Biochemist: Which surface of the target does this antibody Fv cover?

Structural biologist: It lies across several strands and loops of the sporulation protein YabP, from Eubacteriales, where hydrophobic side chains sit among charged ones. Every structure and binding effect we discuss is computed, not measured.

Biochemist: The target sequence is: MPQDKLNQMISHHLILQNREKLSVSGVEDVENFDDREIVIVTSHGKLTVTGSGLHMGRLSLDEGELAIEGIVDTLEYSADHDRRGFLSRLFG

The starting design is: VH: QVHLVQSGSELKKPGASVKVSCKASGYAFRFMQIKWVRQAPGQGLEWMGWIFARNGKPAYAQGFTGRFVFSLDTSVDTAFLEISSLKTEDTGIYYCATKEITPLSPGEVEFSDGKVWGRGTLVTVSS VL: QSVLTQPPSASGTPGQSVNISCSGSSSNIGRSSVYWYQQLPGTAPKLLIYRNDERPSGVPDRFSGSKSDTSASLAISGLRSEDEADYYCATYDHDTREDLFGGGTKLTVL

Computed backbone of the complex, before any changes:
């Protein structure tokens, strides 16, 4: 499958400047946030951002945009075979 | 600019239940993470956990996973703490708190580094 | 259960300086930002310091925070009688995924 067919549905982009500013598009929800970890539901999977001093700035669910500041250490997408939601309903 | 207004003092007997409310001002409630804090008489502050208003998912600190239930009513921008089977050791002041946010439009907020605290609800459990 | 250790009390005279310590571990202070709260008698806590050393608007600069390794410190210079309060450090523990408060320090002025 060409990747542009997937992107035609809902775009998702990350822009990371100097590992200190992260702009996220395609944001559908935010499940958890603190100064070490922010968990974001995106159109292309659940994204976990880890770092230090992390905090959110602007969040627009209408535009699907989130701004994050702080030092970013990792960006990790779930390898997602649990899209059925079973484990998230079980654990809360 | 965001304010948290808590319900008034409660006097209860052991075995009863209590429901403390925490009402947020404005339309920013659905972006809030409401944290609950207990302070027993003469004691320090103790995090109880939180509830994320956007999805209603609670998280409870260790020691608060039994008789303590966080909930919300988004139609009136209110979070609740319910304590069942009250014990005398549940006596204390219960605070709600959240990060300061600035609502920009119904679907858009700006988070800031401040904190907003309710004034606290005194719950007294006495026979 | 608190895993952040503060002295239970501290004291000073008007005009002096005082430091209040907060000892933690690599899973909390070593990895997460430290916050300080002031609780005046009969009131809700007030945020005094965030992200280790930053002050919210309206907090005077005689309050300052610092952090080194797994410990943090709140410094109060130019002590005033209105500084008499309980002071709590707070942070996030990455291993337990829980918020923490220190046990609190009662500051007496004079």
């Amino acid at each position: 499958m060409p990747q542009d067919k997937l992107n035609q549905m809902i775009s998702h982009h990350l822009i990371l400047q100097n590992r200190e500013k992260l702009s996220v598009s395609g944001v559908e929800d935010v499940e958890n946030f603190d100064d070490r970890e922010i968990v974001i539901v995106t159109s292309h999977g659940k994204l976990t951002v880890t770092g230090s001093g992390l905090h959110m700035g602007r969040l627009s669910l209408d535009e699907g945009e989130l701004a994050i500041e702080g030092i970013v250490d990792t960006l990790e997408y779930s390898a997602d075979h649990d899209r059925r939601g079973f484990l998230s309903r079980l654990f809360g | 600019q965001v304010h948290l207004v808590q319900s008034g003092s409660e006097l209860k007997k052991p075995g009863a239940s209590v429901k403390v409310s925490c009402k947020a001002s404005g339309y920013a409630f659905r972006f809030m993470q409401i944290k609950w804090v207990r302070q027993a008489p003469g004691q320090g502050l103790e995090w109880m956990g939180w509830i994320f208003a956007r999805n209603g998912k609670p998280a409870y600190a260790q020691g608060f996973t039994g008789r303590f239930v966080f909930s919300l009513d988004t139609s009136v921008d209110t979070a609740f703490l319910e304590i069942s089977s009250l014990k005398t050791e549940d006596t204390g002041i219960y605070y709600c708190a959240t990060k300061e946010i600035t609502p920009l439009s119904p679907g858009e907020v700006e988070f800031s580094d401040g904190k907003v605290w309710g004034r606290g609800t005194l719950v007294t459990v006495s026979s | 259960q608190s895993v952040l250790t503060q002295p239970p009390s501290a004291s000073g005279t008007p005009g002096q300086s005082v430091n209040i310590s907060c000892s933690g571990s690599s899973s909390n202070i070593g990895r997460s930002s430290v916050y300080w709260y002031q609780q005046l008698p009969g009131t809700a806590p007030k945020l005094l310091i965030y992200r280790n050393d930053e002050r919210p608007s309206g907090v005077p600069d005689r309050f300052s925070g610092s952090k080194s390794d797994t410990s943090a410190s709140l410094a109060i210079s130019g002590l005033r009688s209105e500084d008499e309060a309980d002071y709590y450090c707070a942070t996030y523990d990455h291993d337990t995924r829980e918020d923490l408060f220190g046990g609190g320090t009662k500051l007496t002025v004079l």

Numbering is sequential along each chain, and residues with no chain label are the target's. Our reference is the best design so far. One round tries heavy-chain F31R/G107F/F111G with light-chain R31S. What do the old residues touch?

Structural biologist: Heavy-chain F31 rests on L59 and L61, heavy-chain G107 pairs with the L61 backbone, and heavy-chain F111 covers M56 and L59. Light-chain R31 has no steady partner. The modelled interaction gets far weaker, with no reliable pose. Removing two aromatic anchors is a plausible cause.

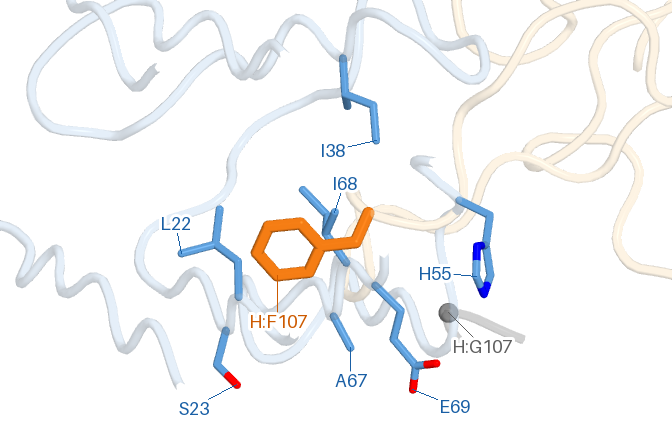
Heavy-chain G107F overlaid on the earlier pose near H55, I68 and E69, with the old side chain gray, the new one orange and target residues blue. Dashes in these pictures mark polar contacts in a single prediction; some don't hold up in repeat predictions, and the text doesn't count them.

Biochemist: What about heavy-chain A53G/V109Y with light-chain S32N/H94N?

Structural biologist: Heavy-chain A53 is free, heavy-chain V109 pairs with the L59 backbone, and light-chain S32 and H94 graze D35 and R36. The score is essentially unchanged. Tyrosine keeps the backbone bond, and neither asparagine finds a firm partner.

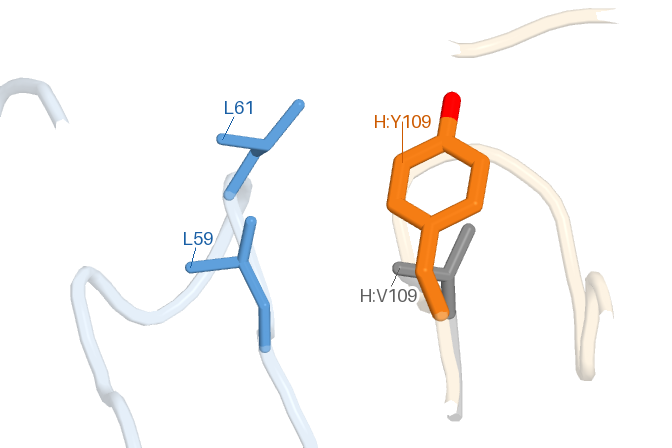
Heavy-chain V109Y beside L59 and L61.

Biochemist: And heavy-chain F31W alone, in CDR-H1, against L59 and L61?

Structural biologist: That is predicted to improve binding greatly, and becomes the reference. Tryptophan keeps both leucines and reaches V30, though that contact comes and goes between models. Its broader ring probably buries more of the hydrophobic patch.

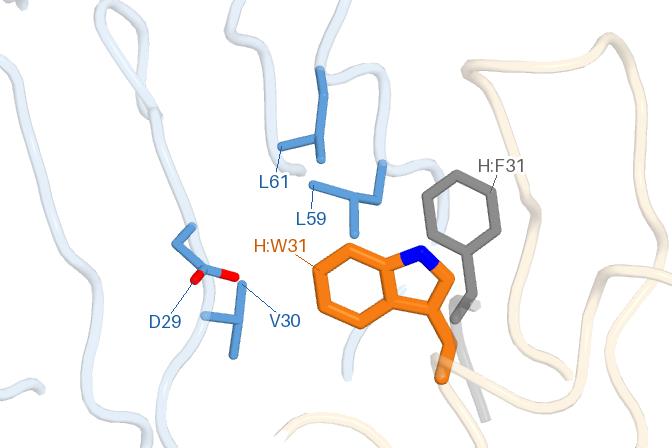
Heavy-chain F31W with V30, L59 and L61.

Biochemist: Next comes heavy-chain R54D/E108F with light-chain R51L/R97D.

Structural biologist: Heavy-chain R54 and E108 form salt bridges with D29 and R58. Light-chain R51 hydrogen-bonds to H55, and light-chain R97 bridges D34 and E37. The set is computed to be highly unfavorable, and no dependable pose emerges. Putting aspartates opposite acidic residues probably adds repulsion to the loss of charge pairs.

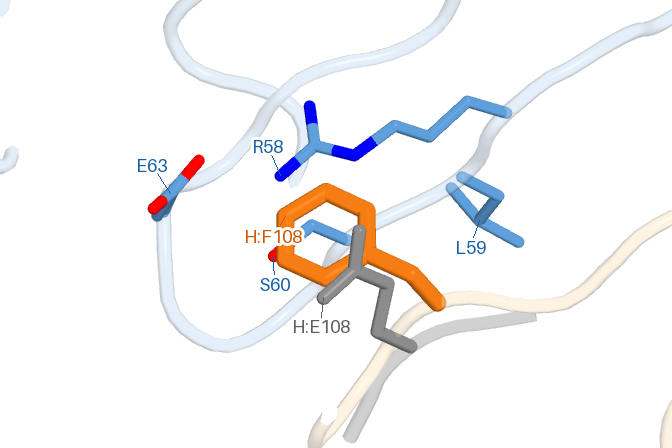
Heavy-chain E108F overlaid on the earlier pose near R58 and S60.

Biochemist: How does heavy-chain G107N/E110V with light-chain S32N/H94N fare?

Structural biologist: Heavy-chain G107 offers only its backbone bond, and heavy-chain E110 skims G57 and R58. Light-chain S32 grazes D35, while light-chain H94 contacts R36 and S52. The modelled interaction gets stronger, so all four carry forward. Heavy-chain N107 adds a hydrogen bond to D62, and heavy-chain V110 leans on R58. Light-chain N32 and N94 bond to the backbone at G53 and G51. Short amides seem to suit these loops, but no single swap can claim the gain.

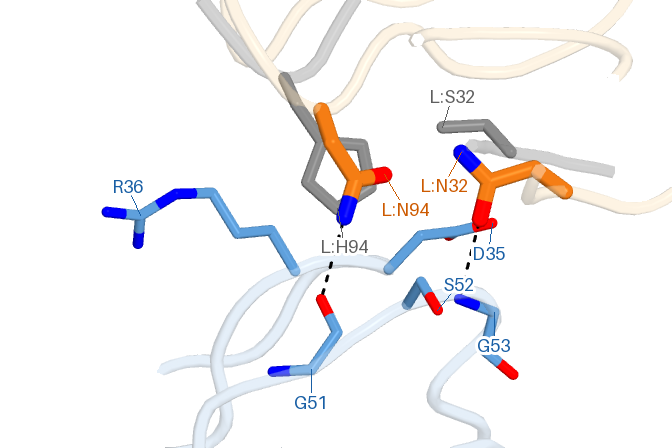
Light-chain H94N and S32N with R36, G51, S52 and G53.

Biochemist: Then heavy-chain R54H/S112R?

Structural biologist: Heavy-chain R54 has its salt bridge to D29, and heavy-chain S112 has no steady contact. The pair is superior by the score and joins the reference. Histidine both hydrogen-bonds to D29 and lies against it, perhaps a snugger fit than a flexible arginine. Heavy-chain R112 stays unengaged, yet an indirect contribution remains possible.

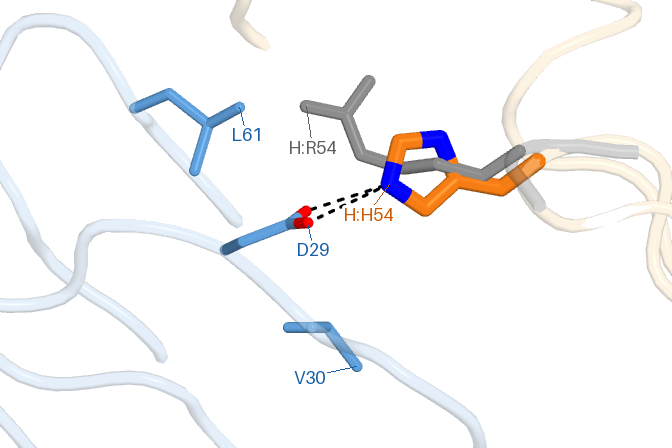
Heavy-chain R54H near D29 and V30.

Biochemist: What happens with heavy-chain R30Y and light-chain R97Y?

Structural biologist: Heavy-chain R30 just brushes L61, whereas light-chain R97, in CDR-L3, bridges D34 and E37 beside R36. The swaps are predicted to impair binding severely. The heavy-chain tyrosine grazes D29, and the light-chain one keeps only R36. The missing salt bridges are the likeliest explanation.

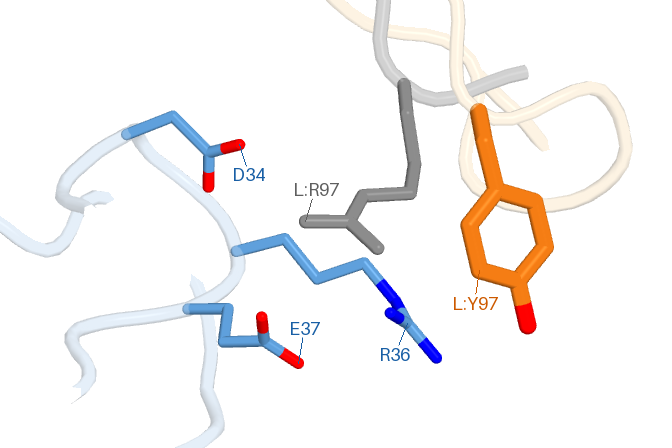
Light-chain R97Y with D34, R36 and E37.

Biochemist: And light-chain R31Q/N32L, in CDR-L1?

Structural biologist: Light-chain R31 now engages S52 and D73, and light-chain N32 bonds to the G53 backbone. This variant is inferior by the score. Both replacements make only glancing contact, presumably because glutamine lacks the charge and leucine the hydrogen-bonding group.

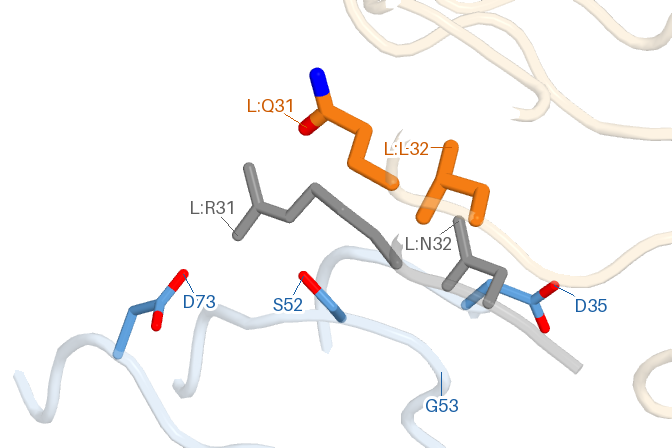
Light-chain N32L and R31Q with D35, S52, G53 and D73.

Biochemist: Take heavy-chain Q33N by itself.

Structural biologist: The glutamine sits against the target's F33 and hydrogen-bonds to its backbone. The modelled interaction gets much weaker. Asparagine still touches that residue but loses the bond, and several light-chain contacts disappear too. One methylene less probably leaves the amide out of reach.

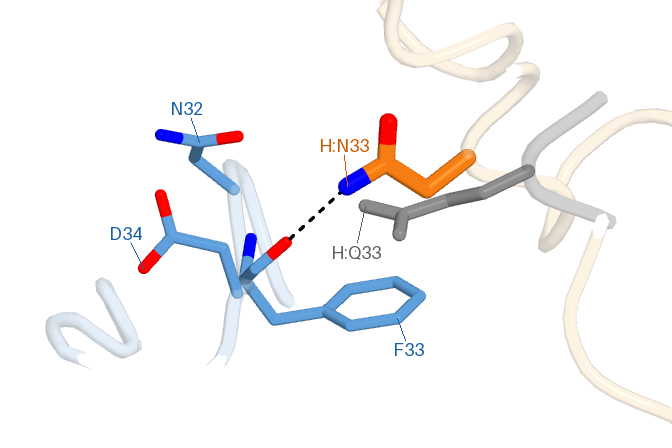
Heavy-chain Q33N with the target's N32, F33 and D34.

Biochemist: What of heavy-chain F111L with light-chain R51A?

Structural biologist: Heavy-chain F111, in CDR-H3, nestles among F33, M56 and L59 and pairs with the G57 backbone. Light-chain R51 now bridges to E69. The result is computed to be very unfavorable, without a trustworthy pose. Leucine may underfill that hydrophobic site, although the salt bridge goes at the same time.

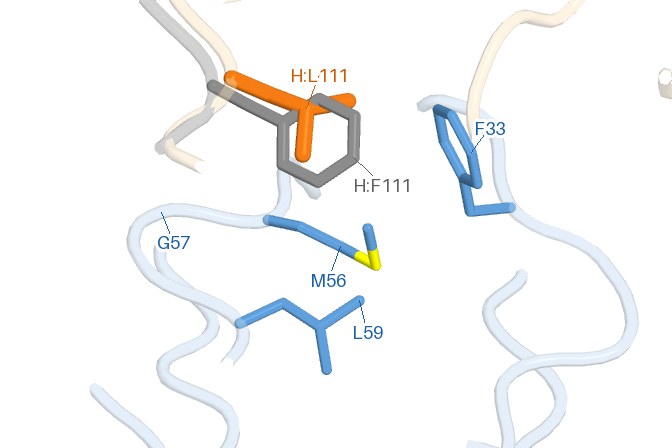
Heavy-chain F111L with F33, M56, G57 and L59.

Biochemist: And light-chain R51G/Y92F?

Structural biologist: Light-chain R51 has that E69 bridge, and light-chain Y92 lies along D34, D35 and R36. Predicted binding holds about level, and the reference stays. Glycine touches nothing, while phenylalanine keeps both aspartates. The bridge looks dispensable, which points to heavy-chain F111L as the previous round's problem.

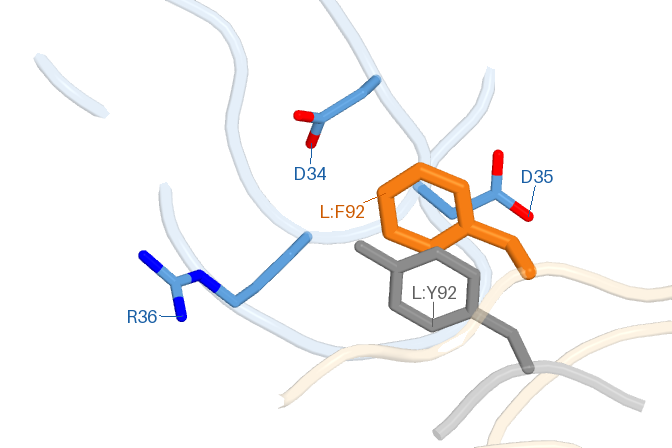
Light-chain Y92F with D34, D35 and R36.

Biochemist: Now heavy-chain R30V/N107I with light-chain R51Y/R97K.

Structural biologist: Heavy-chain R30 brushes L61, heavy-chain N107 bonds to L61 and D62, and the light-chain arginines hold their salt bridges. By the score, this is far inferior. Valine is unengaged, tyrosine finds H55, and isoleucine loses the D62 hydrogen bond. Lysine makes no steady contact, suggesting that charge alone cannot replace arginine's forked group between D34 and E37.

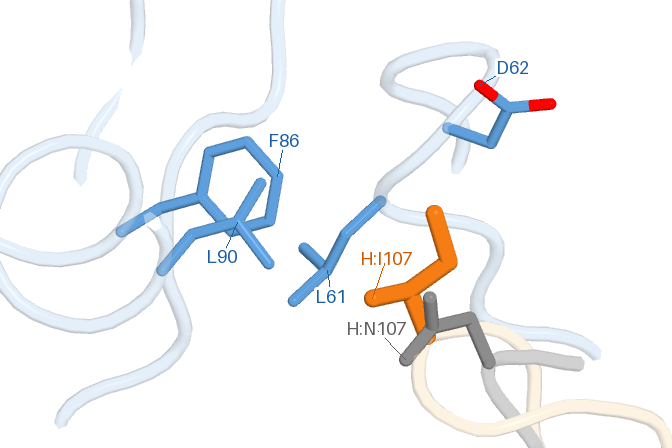
Heavy-chain N107I near L61 and D62.

Biochemist: What does heavy-chain Q33N/S105Y do?

Structural biologist: The glutamine has its bond to the target's F33, and the serine grazes D62. Together the swaps are predicted to impair binding. That bond is lost again, and tyrosine finds no partner. The contacts don't explain why the penalty is milder than for heavy-chain Q33N alone.

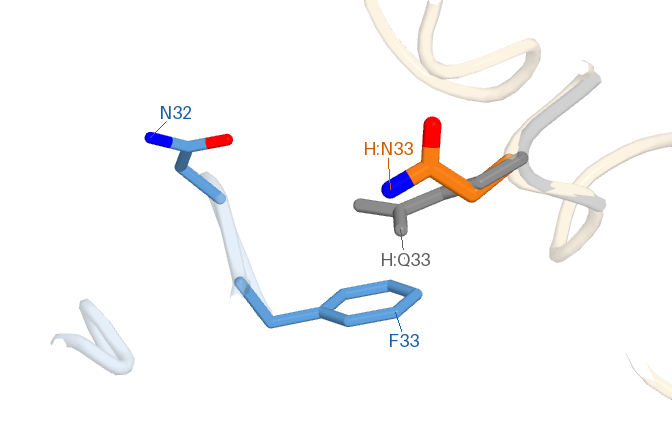
Heavy-chain Q33N with the target's N32 and F33.

Biochemist: Consider heavy-chain E108K/F111N.

Structural biologist: The glutamate pairs with R58 and touches S60, and the phenylalanine fills its hydrophobic site. The modelled interaction weakens drastically, leaving no credible pose. A positive charge facing R58 and an amide among nonpolar residues could each be responsible.

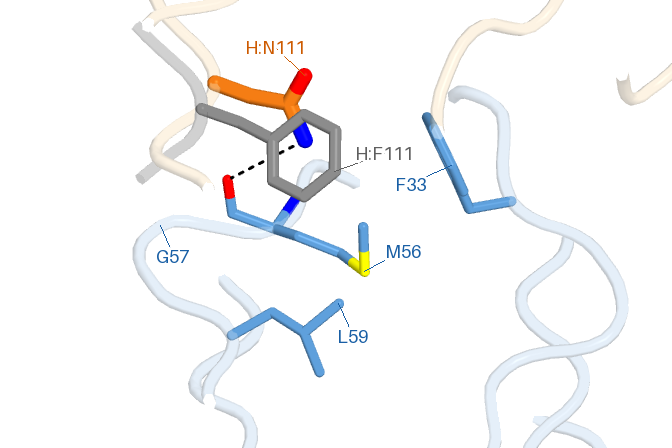
Heavy-chain F111N with F33, M56, G57 and L59.

Biochemist: And heavy-chain E108R alone, at the residue that pairs with R58?

Structural biologist: It is computed to be strongly unfavorable. Arginine still touches S60 but sits close to R58, and heavy-chain F111 loses contact with F33. Attraction has apparently become repulsion.

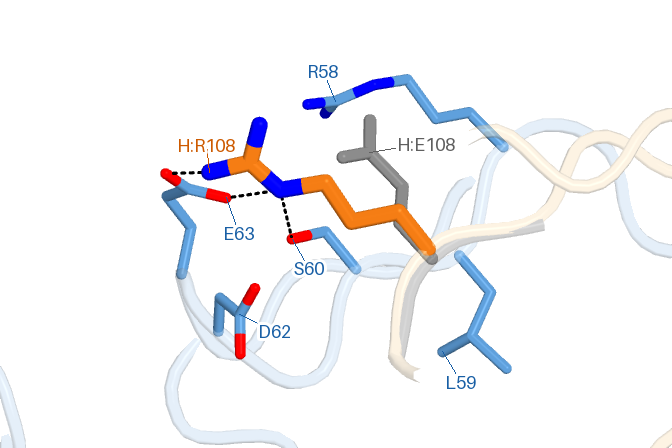
Heavy-chain E108R near R58, S60 and D62.

Biochemist: How about heavy-chain N107G/V110E, restoring the starting residues?

Structural biologist: The asparagine engages L61 and D62, and the valine rests on R58. The modelled interaction gets weaker. Glycine keeps only the backbone bond, and glutamate hardly reaches R58. So the heavy-chain pair appears to contribute to the earlier gain, though their shares remain unknown.

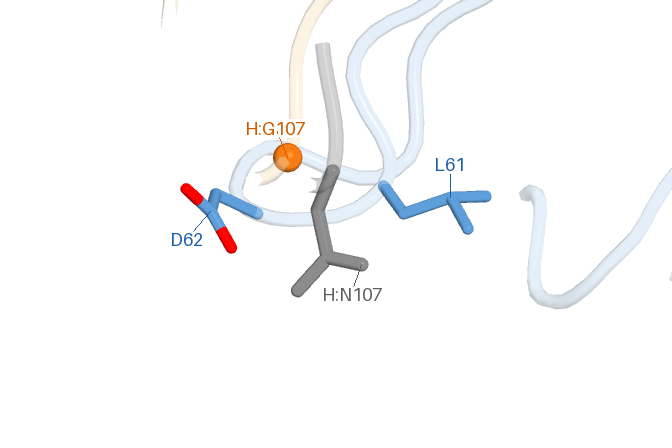
Heavy-chain N107G with L61 and D62.

Biochemist: Then heavy-chain Q33F/N107Y with light-chain N94Q/R97D?

Structural biologist: Heavy-chain Q33 and N107 hydrogen-bond to F33 and D62. Light-chain N94 bonds to R36, G51 and S52, and light-chain R97 bridges D34 and E37. The combination is predicted to impair binding greatly, and the pose shifts. The new rings touch F33 and D62 without those hydrogen bonds, while both light-chain replacements merely graze the target. The combined polar losses probably outweigh any added packing.

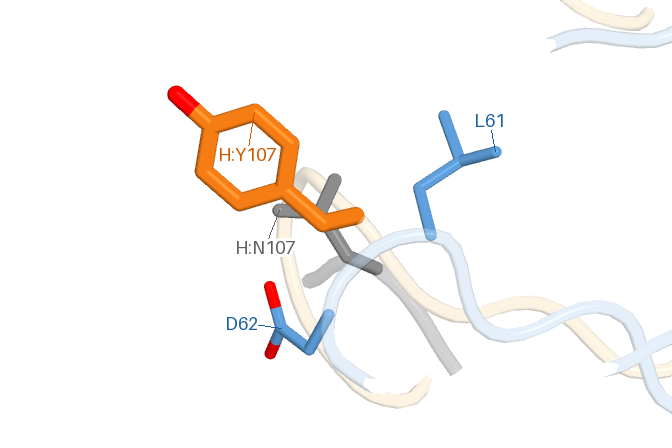
Heavy-chain N107Y with L61 and D62.

Biochemist: Which design comes out best overall?

Structural biologist: The one carrying heavy-chain F31W/R54H/G107N/E110V/S112R and light-chain S32N/H94N. It is far superior to the start by the score, with a confidently predicted interface.

Its sequence is: VH: QVHLVQSGSELKKPGASVKVSCKASGYAFRWMQIKWVRQAPGQGLEWMGWIFAHNGKPAYAQGFTGRFVFSLDTSVDTAFLEISSLKTEDTGIYYCATKEITPLSPNEVVFRDGKVWGRGTLVTVSS VL: QSVLTQPPSASGTPGQSVNISCSGSSSNIGRNSVYWYQQLPGTAPKLLIYRNDERPSGVPDRFSGSKSDTSASLAISGLRSEDEADYYCATYDNDTREDLFGGGTKLTVL

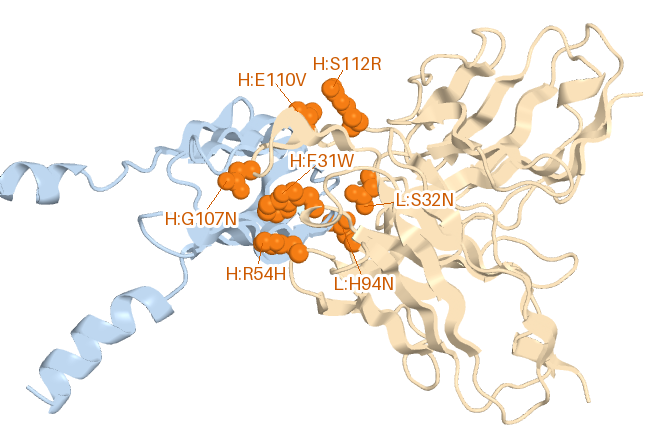
The final complex, with the target pale blue, the binder pale orange and side chains that differ from the start as orange spheres.

Biochemist: So what does this target want from a binder?

Structural biologist: The predictions favor a CDR-H3 that pairs with the backbone at G57, L59 and L61, with aromatic cover for the hydrophobic patch from heavy-chain W31 and F111. They favor matched charges, with heavy-chain E108 facing R58 and light-chain R97 facing D34 and E37. Amides of the right length matter too, most clearly heavy-chain Q33. Heavy-chain H54, N107 and V110 and light-chain R31, N32 and N94 look useful, on evidence from combined swaps, whereas heavy-chain 109 and light-chain 51 seem tolerant. The models argue against reversing the matched charges, shrinking the aromatic anchors, or trading hydrogen-bonding amides for hydrophobic bulk.